The starting design was a nanobody directed at the ferric uptake regulation protein FUR from Clostridiaceae.

Target sequence: MNIQLLLRQNGLKITKPRETILAILREADHGMDAEWIREQAVLRGIYINLSTVYRTLDLLEELNILEKFDLGDHRYNYVLKKDHHRHTLTCEICHKSVDMDCPMTKIEELINRETGFSIKEHHLELKGVCRECAQKKERNASSQKKGA

Starting design: EVQLVESGGGLVEAGGSLRLSCVASGLTSSIYSMAWFRQVPGQEREFVSHINWNGGSTYYADSVKGRFTISRDNAKNAMYLQMNELKPDDTAVYYCAAEVLIRRGGFYRYGDVFWGQGTQVTVSS

The predicted pose of the binder on its target:
Amino acid sequence: MNIQLLLRQNGLKITKPRETILAILREADHGMDAEWIREQAVLRGIYINLSTVYRTLDLLEELNILEKFDLGDHRYNYVLKKDHHRHTLTCEICHKSVDMDCPMTKIEELINRETGFSIKEHHLELKGVCRECAQKKERNASSQKKGA
Amino acid sequence: EVQLVESGGGLVEAGGSLRLSCVASGLTSSIYSMAWFRQVPGQEREFVSHINWNGGSTYYADSVKGRFTISRDNAKNAMYLQMNELKPDDTAVYYCAAEVLIRRGGFYRYGDVFWGQGTQVTVSS
């Protein structure tokens, strides 16, 4: 990932805080909270006050560069959005399809917090029935009880 | 408890070299990154160099680029600073810092930084 190109493509000026925060997130193998990002900046000799870190993270999340989530520790955690493939869900009855974004980012971060493992790869396969077909199945079951 | 011990400081003439070491002990988990800072009495602590532990990316203050080289030995939990072409302005106490993964409340998190006690480097003219 080229940080300067990313900033320019999103109409953002290249500033030391923005470059530093993105570099920290790029090198991370798990989600980070704002205080941890600030401490990492200090360890690189770059002082960024916590309010600047929050403003930068909020801006990048609004631009869909970051994902933000809460894992129950009273702090938001941030991760760079990966190039996600989409998953197609096909109804097993009517064969209509819905596309969805891969849902695994939060799950992988939860696993990291529980075990310390950095997840490098996953495989997801989903099978199901759409809402319309599920409702038809319920109506048919009710009609058979009534006719009985 | 996590402890960082610096060594390798001493007195050296200008133009000379020193190699600093920092060894981490008491670790119950992994180092995330390590850094060298230095401080002259009466002044604020100054960043010298930083290394990420897993990827090995390095960062240097402008005042030491080309003269200092940071490195690590993951197996020994050790970080080194090779200091070449030393100048009187490099005279300071050099501190090791590490960020370590901490297990808290049944899960891992980052954000805790540990500091060593420092090693004196004196460069005479």

All structures and binding effects were computed, not measured. Numbering is sequential along each chain and follows no antibody scheme.

The binder's Phe37, Phe47, His50 and Val113 gathered around target Leu43. Its Tyr32, Ser33 and Glu99 met the target's Trp36–Gln40 patch, while its Asn52 and Tyr59 hydrogen-bonded to target Glu27. The CDR3 loop also reached target His30 and Arg113.

## Trial 1

Tyrosine in place of Phe107 was paired with proline in place of Tyr108. Both original residues contacted target Arg113, the latter backbone to backbone. Predicted affinity was essentially unchanged. Tyr107 kept its packing, but proline, which lacks an amide hydrogen, lost the backbone bond, suggesting that it was dispensable.

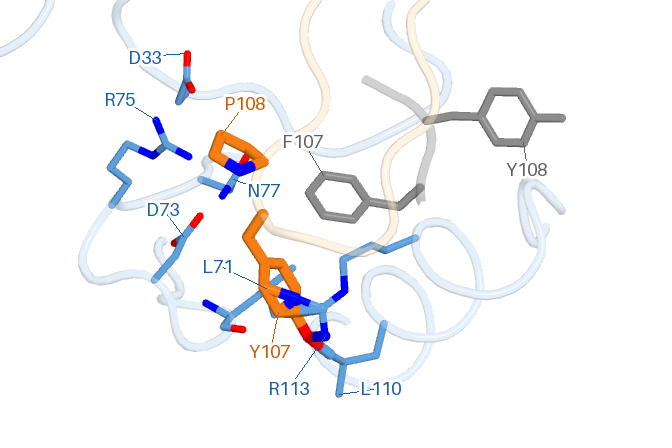
Tyrosine in place of Phe107 and proline in place of Tyr108 near target Arg75 and Arg113, with old side chains gray (overlaid on the new pose), new ones orange and target residues blue. Throughout, dashed lines are the polar contacts of just the one model drawn; a bond that most other predictions lack is treated as absent in the text.

## Trial 2

Leucine was tried in place of Tyr110, which lay against target His30 and Trp36. Modelled binding was preserved. Leucine packed against target Trp36 and Glu39, and binder Leu101 also met that tryptophan, perhaps compensating for the lost ring.

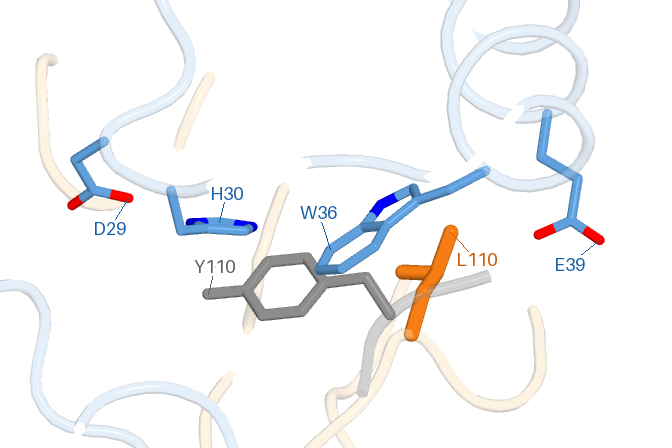
Leucine in place of Tyr110, near target His30, Trp36 and Glu39.

## Trial 3

Tyrosine in place of Phe107, beside target Arg113, accompanied phenylalanine in place of Tyr110, beside target His30 and Trp36. The pair had no clear predicted effect. Packing on target Arg113 and Trp36 survived, apparently enough to match the starting design, which remained the working design.

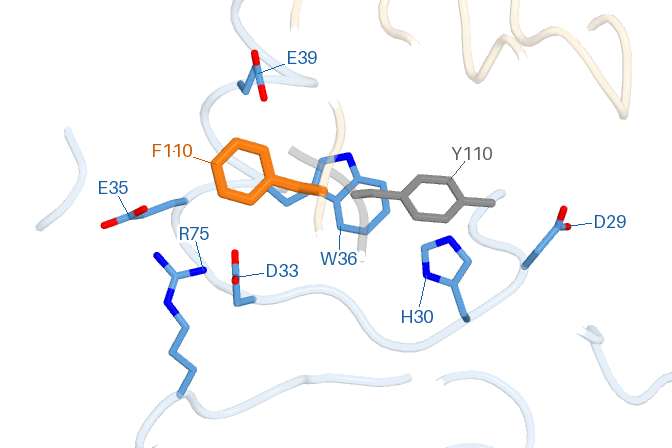
Phenylalanine in place of Tyr110, near target His30 and Trp36.

## Trial 4

Methionine in place of Tyr110 again altered the contact with target His30 and Trp36. The variant showed a predicted gain in affinity and became the working design. Methionine lay against target Glu35 and Trp36, and binder Leu101 joined the tryptophan. Since that Leu101 contact also arose in trial 2, methionine's flexible, unbranched shape is the likelier explanation.

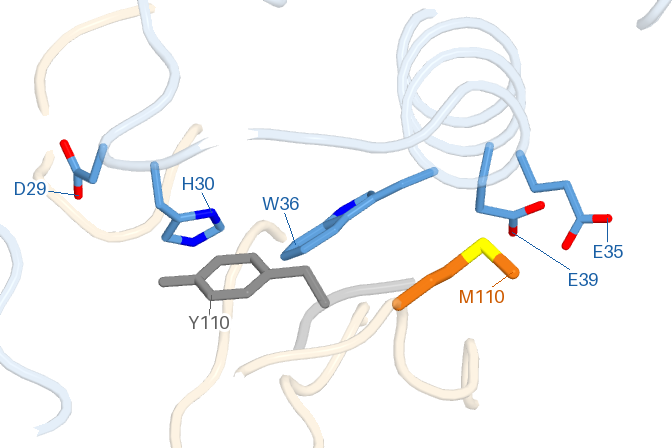
Methionine in place of Tyr110, near target Glu35 and Trp36.

## Trial 5

Phenylalanine went in place of Tyr108, which now only grazed target His30, Asn112 and Gly116. Computed binding held steady. The new ring sat loosely by target His30 and Trp36, so the hydroxyl probably contributed little at this stage.

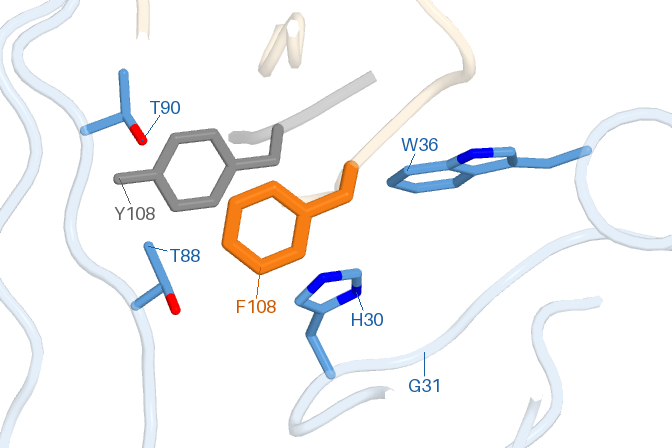
Phenylalanine in place of Tyr108, near target His30 and Trp36, with the old binder overlaid on the new pose.

## Trial 6

Arginine in place of Tyr32 was combined with alanine in place of Arg103. The tyrosine had rested on target Met32, Trp36 and Gln40, whereas Arg103 skimmed target residues 114–116. The prediction was strongly unfavorable. No reliable pose emerged, leaving no contacts by which to apportion the loss.

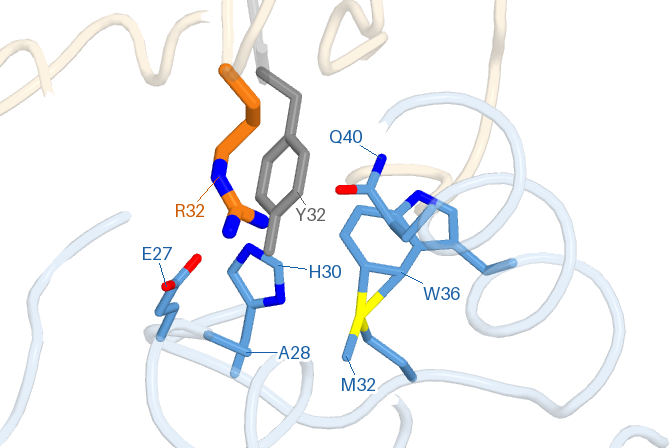
Arginine in place of Tyr32, with target Met32, Trp36 and Gln40.

## Trial 7

Asparagine in place of Tyr32 removed the same ring from target Met32, Trp36 and Gln40. Predicted affinity hardly moved. Asparagine made only glancing contact, while binder Arg103 gained a hydrogen bond to the backbone of target Asn112. Losing the ring therefore seems insufficient to explain trial 6.

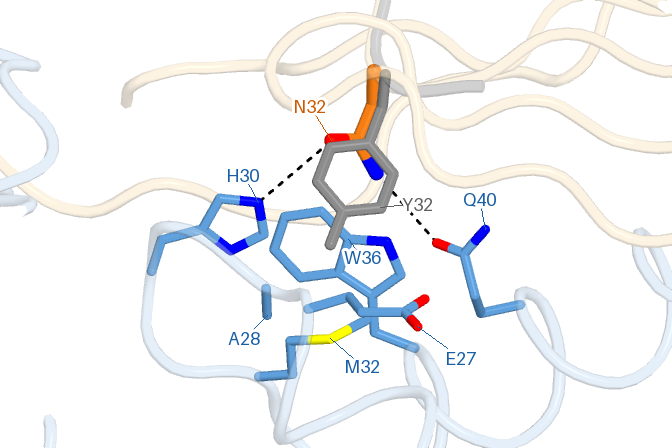
Asparagine in place of Tyr32, near target His30, Trp36 and Gln40.

## Trial 8

Tyrosine was tried in place of Val113, which nestled against target Glu39 and Leu43. Modelled binding was greatly diminished, and the binder could not be placed with confidence. The large ring may not have fitted where valine had.

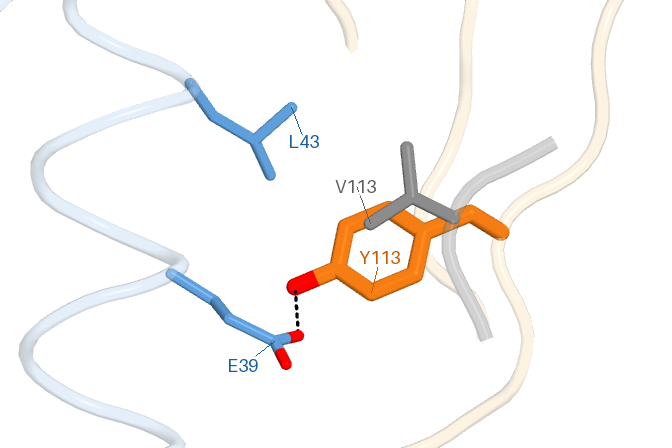
Tyrosine in place of Val113, with target Glu39 and Leu43.

## Trial 9

Valine went in place of Ala35, which just reached target Leu43. The computed effect was unfavorable. Valine packed against the leucine, but binder Phe37 ceased to, and hydrogen bonds to target Gln40 and Arg44 were lost. The extra bulk probably displaced its neighbors.

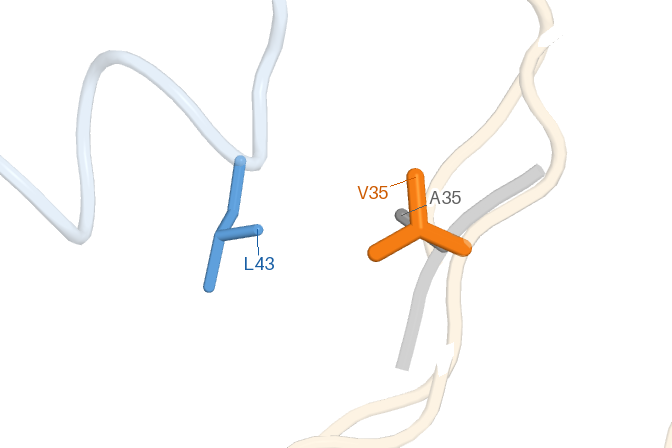
Valine in place of Ala35, beside target Leu43.

## Trial 10

Isoleucine in place of Glu99 came with alanine in place of Arg109. The glutamate had hydrogen-bonded to target Trp36 and Gln40 and touched target Leu43; the arginine lay near target Arg75. Predicted affinity rose, and both substitutions entered the working design.

Isoleucine packed against target Glu39 and Leu43, and binder His50 gained a hydrogen bond to target Gln40. Nonpolar packing or reduced repulsion could account for the gain, although binder Arg104 now approached target Arg75. Neither substitution was tested alone.

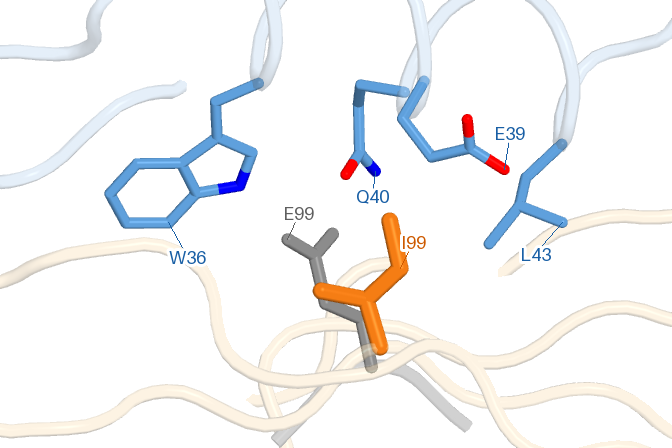
Isoleucine in place of Glu99, near target Trp36, Glu39, Gln40 and Leu43.

## Trial 11

Threonine was tried in place of Asn54, which brushed target Asp29. Binding was predicted to weaken. Threonine made similarly faint contact, and binder Tyr32 lost packing against target His30. These changes offered no clear explanation.

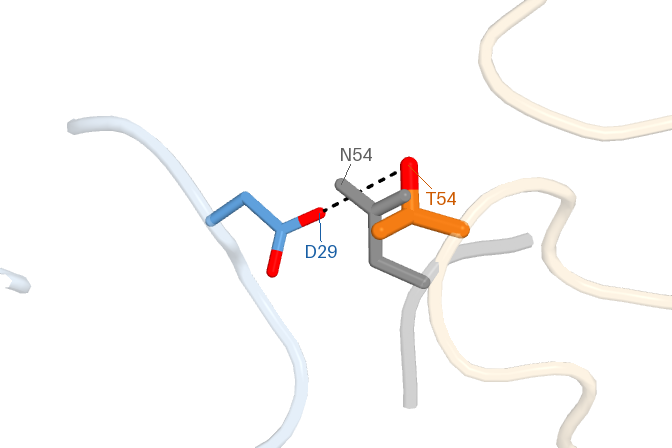
Threonine in place of Asn54, beside target Asp29.

## Trial 12

Phenylalanine in place of Arg103 accompanied arginine in place of Tyr108. Arg103 had lightly touched target Asn112, Arg113 and Gly116, while the tyrosine rested on target His30 and hydrogen-bonded to the backbone of target Gly116. The pair was highly unfavorable in the model.

Phenylalanine found no stable contact, the new arginine scarcely reached target Gly31, and binder His50 lost its bond to target Gln40. Either substitution may have unseated the loop.

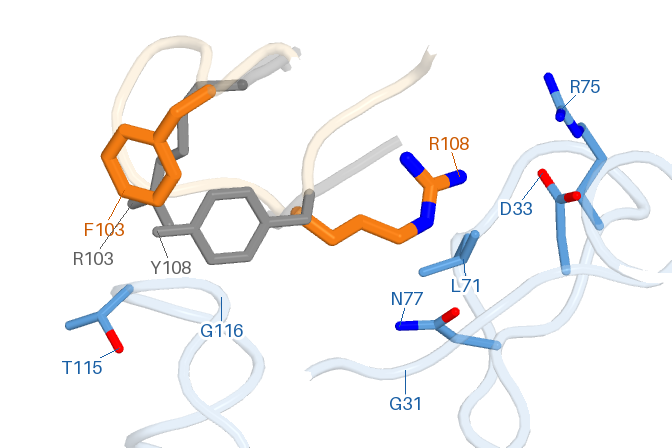
Phenylalanine in place of Arg103 and arginine in place of Tyr108, with target Gly31, Arg75 and Gly116.

## Trial 13

Glutamate went in place of Leu101, which leaned on target His30 and Trp36. Computed affinity increased, and the working design took up the substitution. Glutamate kept the tryptophan contact and hydrogen-bonded to the histidine, while binder Tyr108 gained packing against target Trp36. Glutamate's methylenes and polar tip plausibly suited these two partners together.

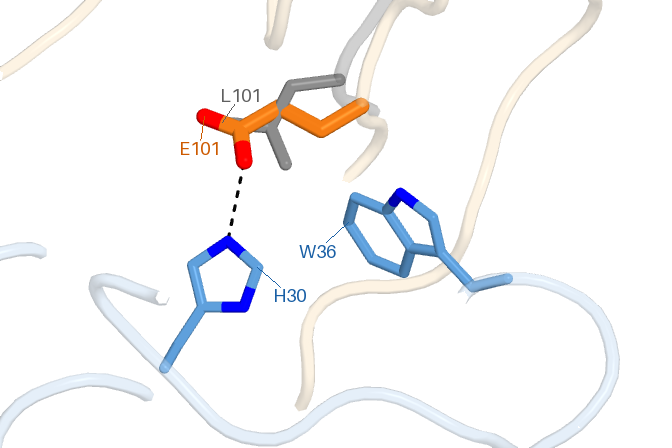
Glutamate in place of Leu101, near target His30 and Trp36.

## Trial 14

Lysine in place of Phe107 was paired with leucine in place of Met110. The phenylalanine had contacted target Leu71, and the methionine target Trp36 and Glu39. Predicted binding fell sharply.

Leucine packed against target Glu35 and Trp36, but lysine only grazed target Arg113, and binder Glu101 came near the like-charged target Asp29. Trading a ring for a positive charge beside an arginine may have been costly, though leucine had also fared less well than methionine earlier.

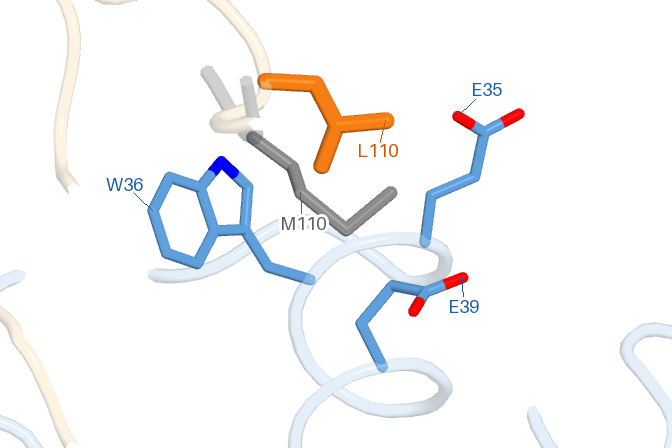
Leucine in place of Met110, near target Glu35, Trp36 and Glu39.

## Trial 15

Histidine was tried in place of Tyr59, which hydrogen-bonded to target Glu27 and lay along target Arg44. It had little predicted effect and was not retained. Histidine hydrogen-bonded to both and kept the arginine packing, suggesting that either polar ring could serve.

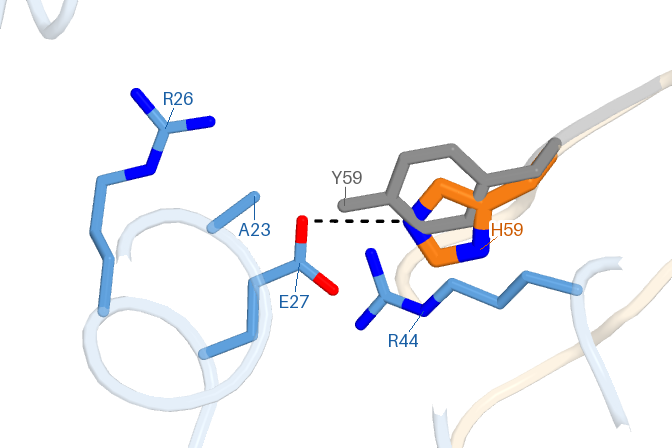
Histidine in place of Tyr59, near target Glu27 and Arg44.

## Trial 16

Tyrosine in place of Met110, which touched target Trp36 and Glu39, reinstated the starting residue. The variant showed a large predicted loss in affinity. Tyrosine made only marginal contact with target Asp33 and Trp36. Binder Phe107 left target Leu71, and binder Tyr108 exchanged its packing for a hydrogen bond to target Asp33. The rigid ring seemingly disturbed the remodelled loop.

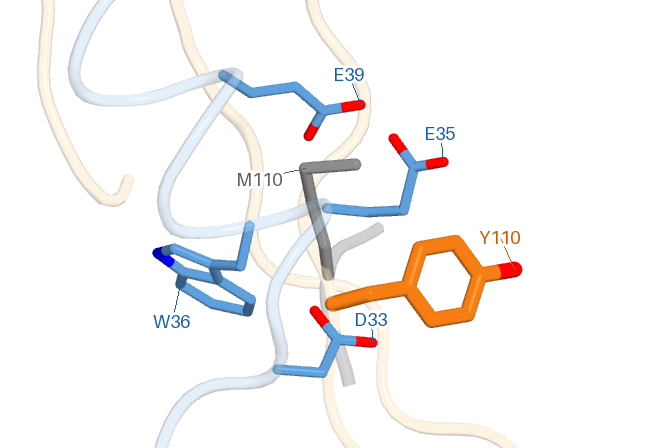
Tyrosine in place of Met110, near target Asp33, Trp36 and Glu39.

## The resulting design

The best design came from trial 13 and carried Ile99, Glu101, Ala109 and Met110. It was predicted to bind far better than the starting design, with a confidently modelled interface.

Final sequence: EVQLVESGGGLVEAGGSLRLSCVASGLTSSIYSMAWFRQVPGQEREFVSHINWNGGSTYYADSVKGRFTISRDNAKNAMYLQMNELKPDDTAVYYCAAIVEIRRGGFYAMGDVFWGQGTQVTVSS

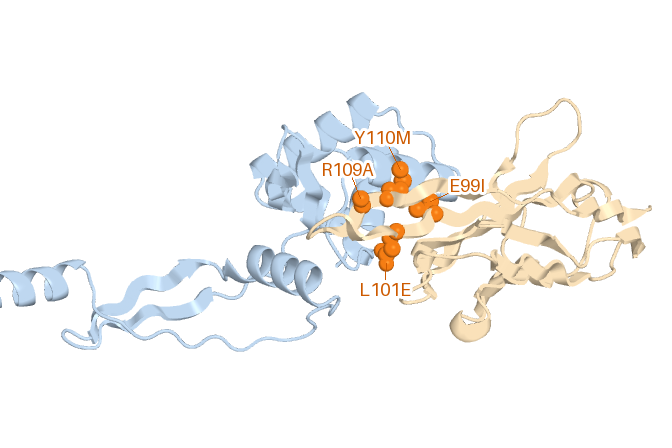
The final complex, with the target pale blue, the binder pale orange and side chains that differ from the start as orange spheres.

The predictions favored a binder that covers two hydrophobic residues on one target helix. Target Leu43 was enclosed by the binder's Phe37, Phe47, His50 and Ile99, with the small Ala35 and Ala97 alongside. Target Trp36 was best served by a flexible methionine at binder position 110 and a glutamate at 101 that also bonded to target His30. Binder Ser33, His50, Asn52 and Asn54, with tyrosine or histidine at 59, supplied hydrogen bonds across target Glu27, Asp29 and Gln40. Aromatic rings at binder positions 107 and 108 covered target Leu71 and His30, although 108 tolerated proline early on.

The predictions disfavored added bulk at binder positions 35 and 113, threonine at 54 and a return to tyrosine at 110. Positive charges at 32, 107 and 108 also warrant caution, though each was tried only alongside another substitution.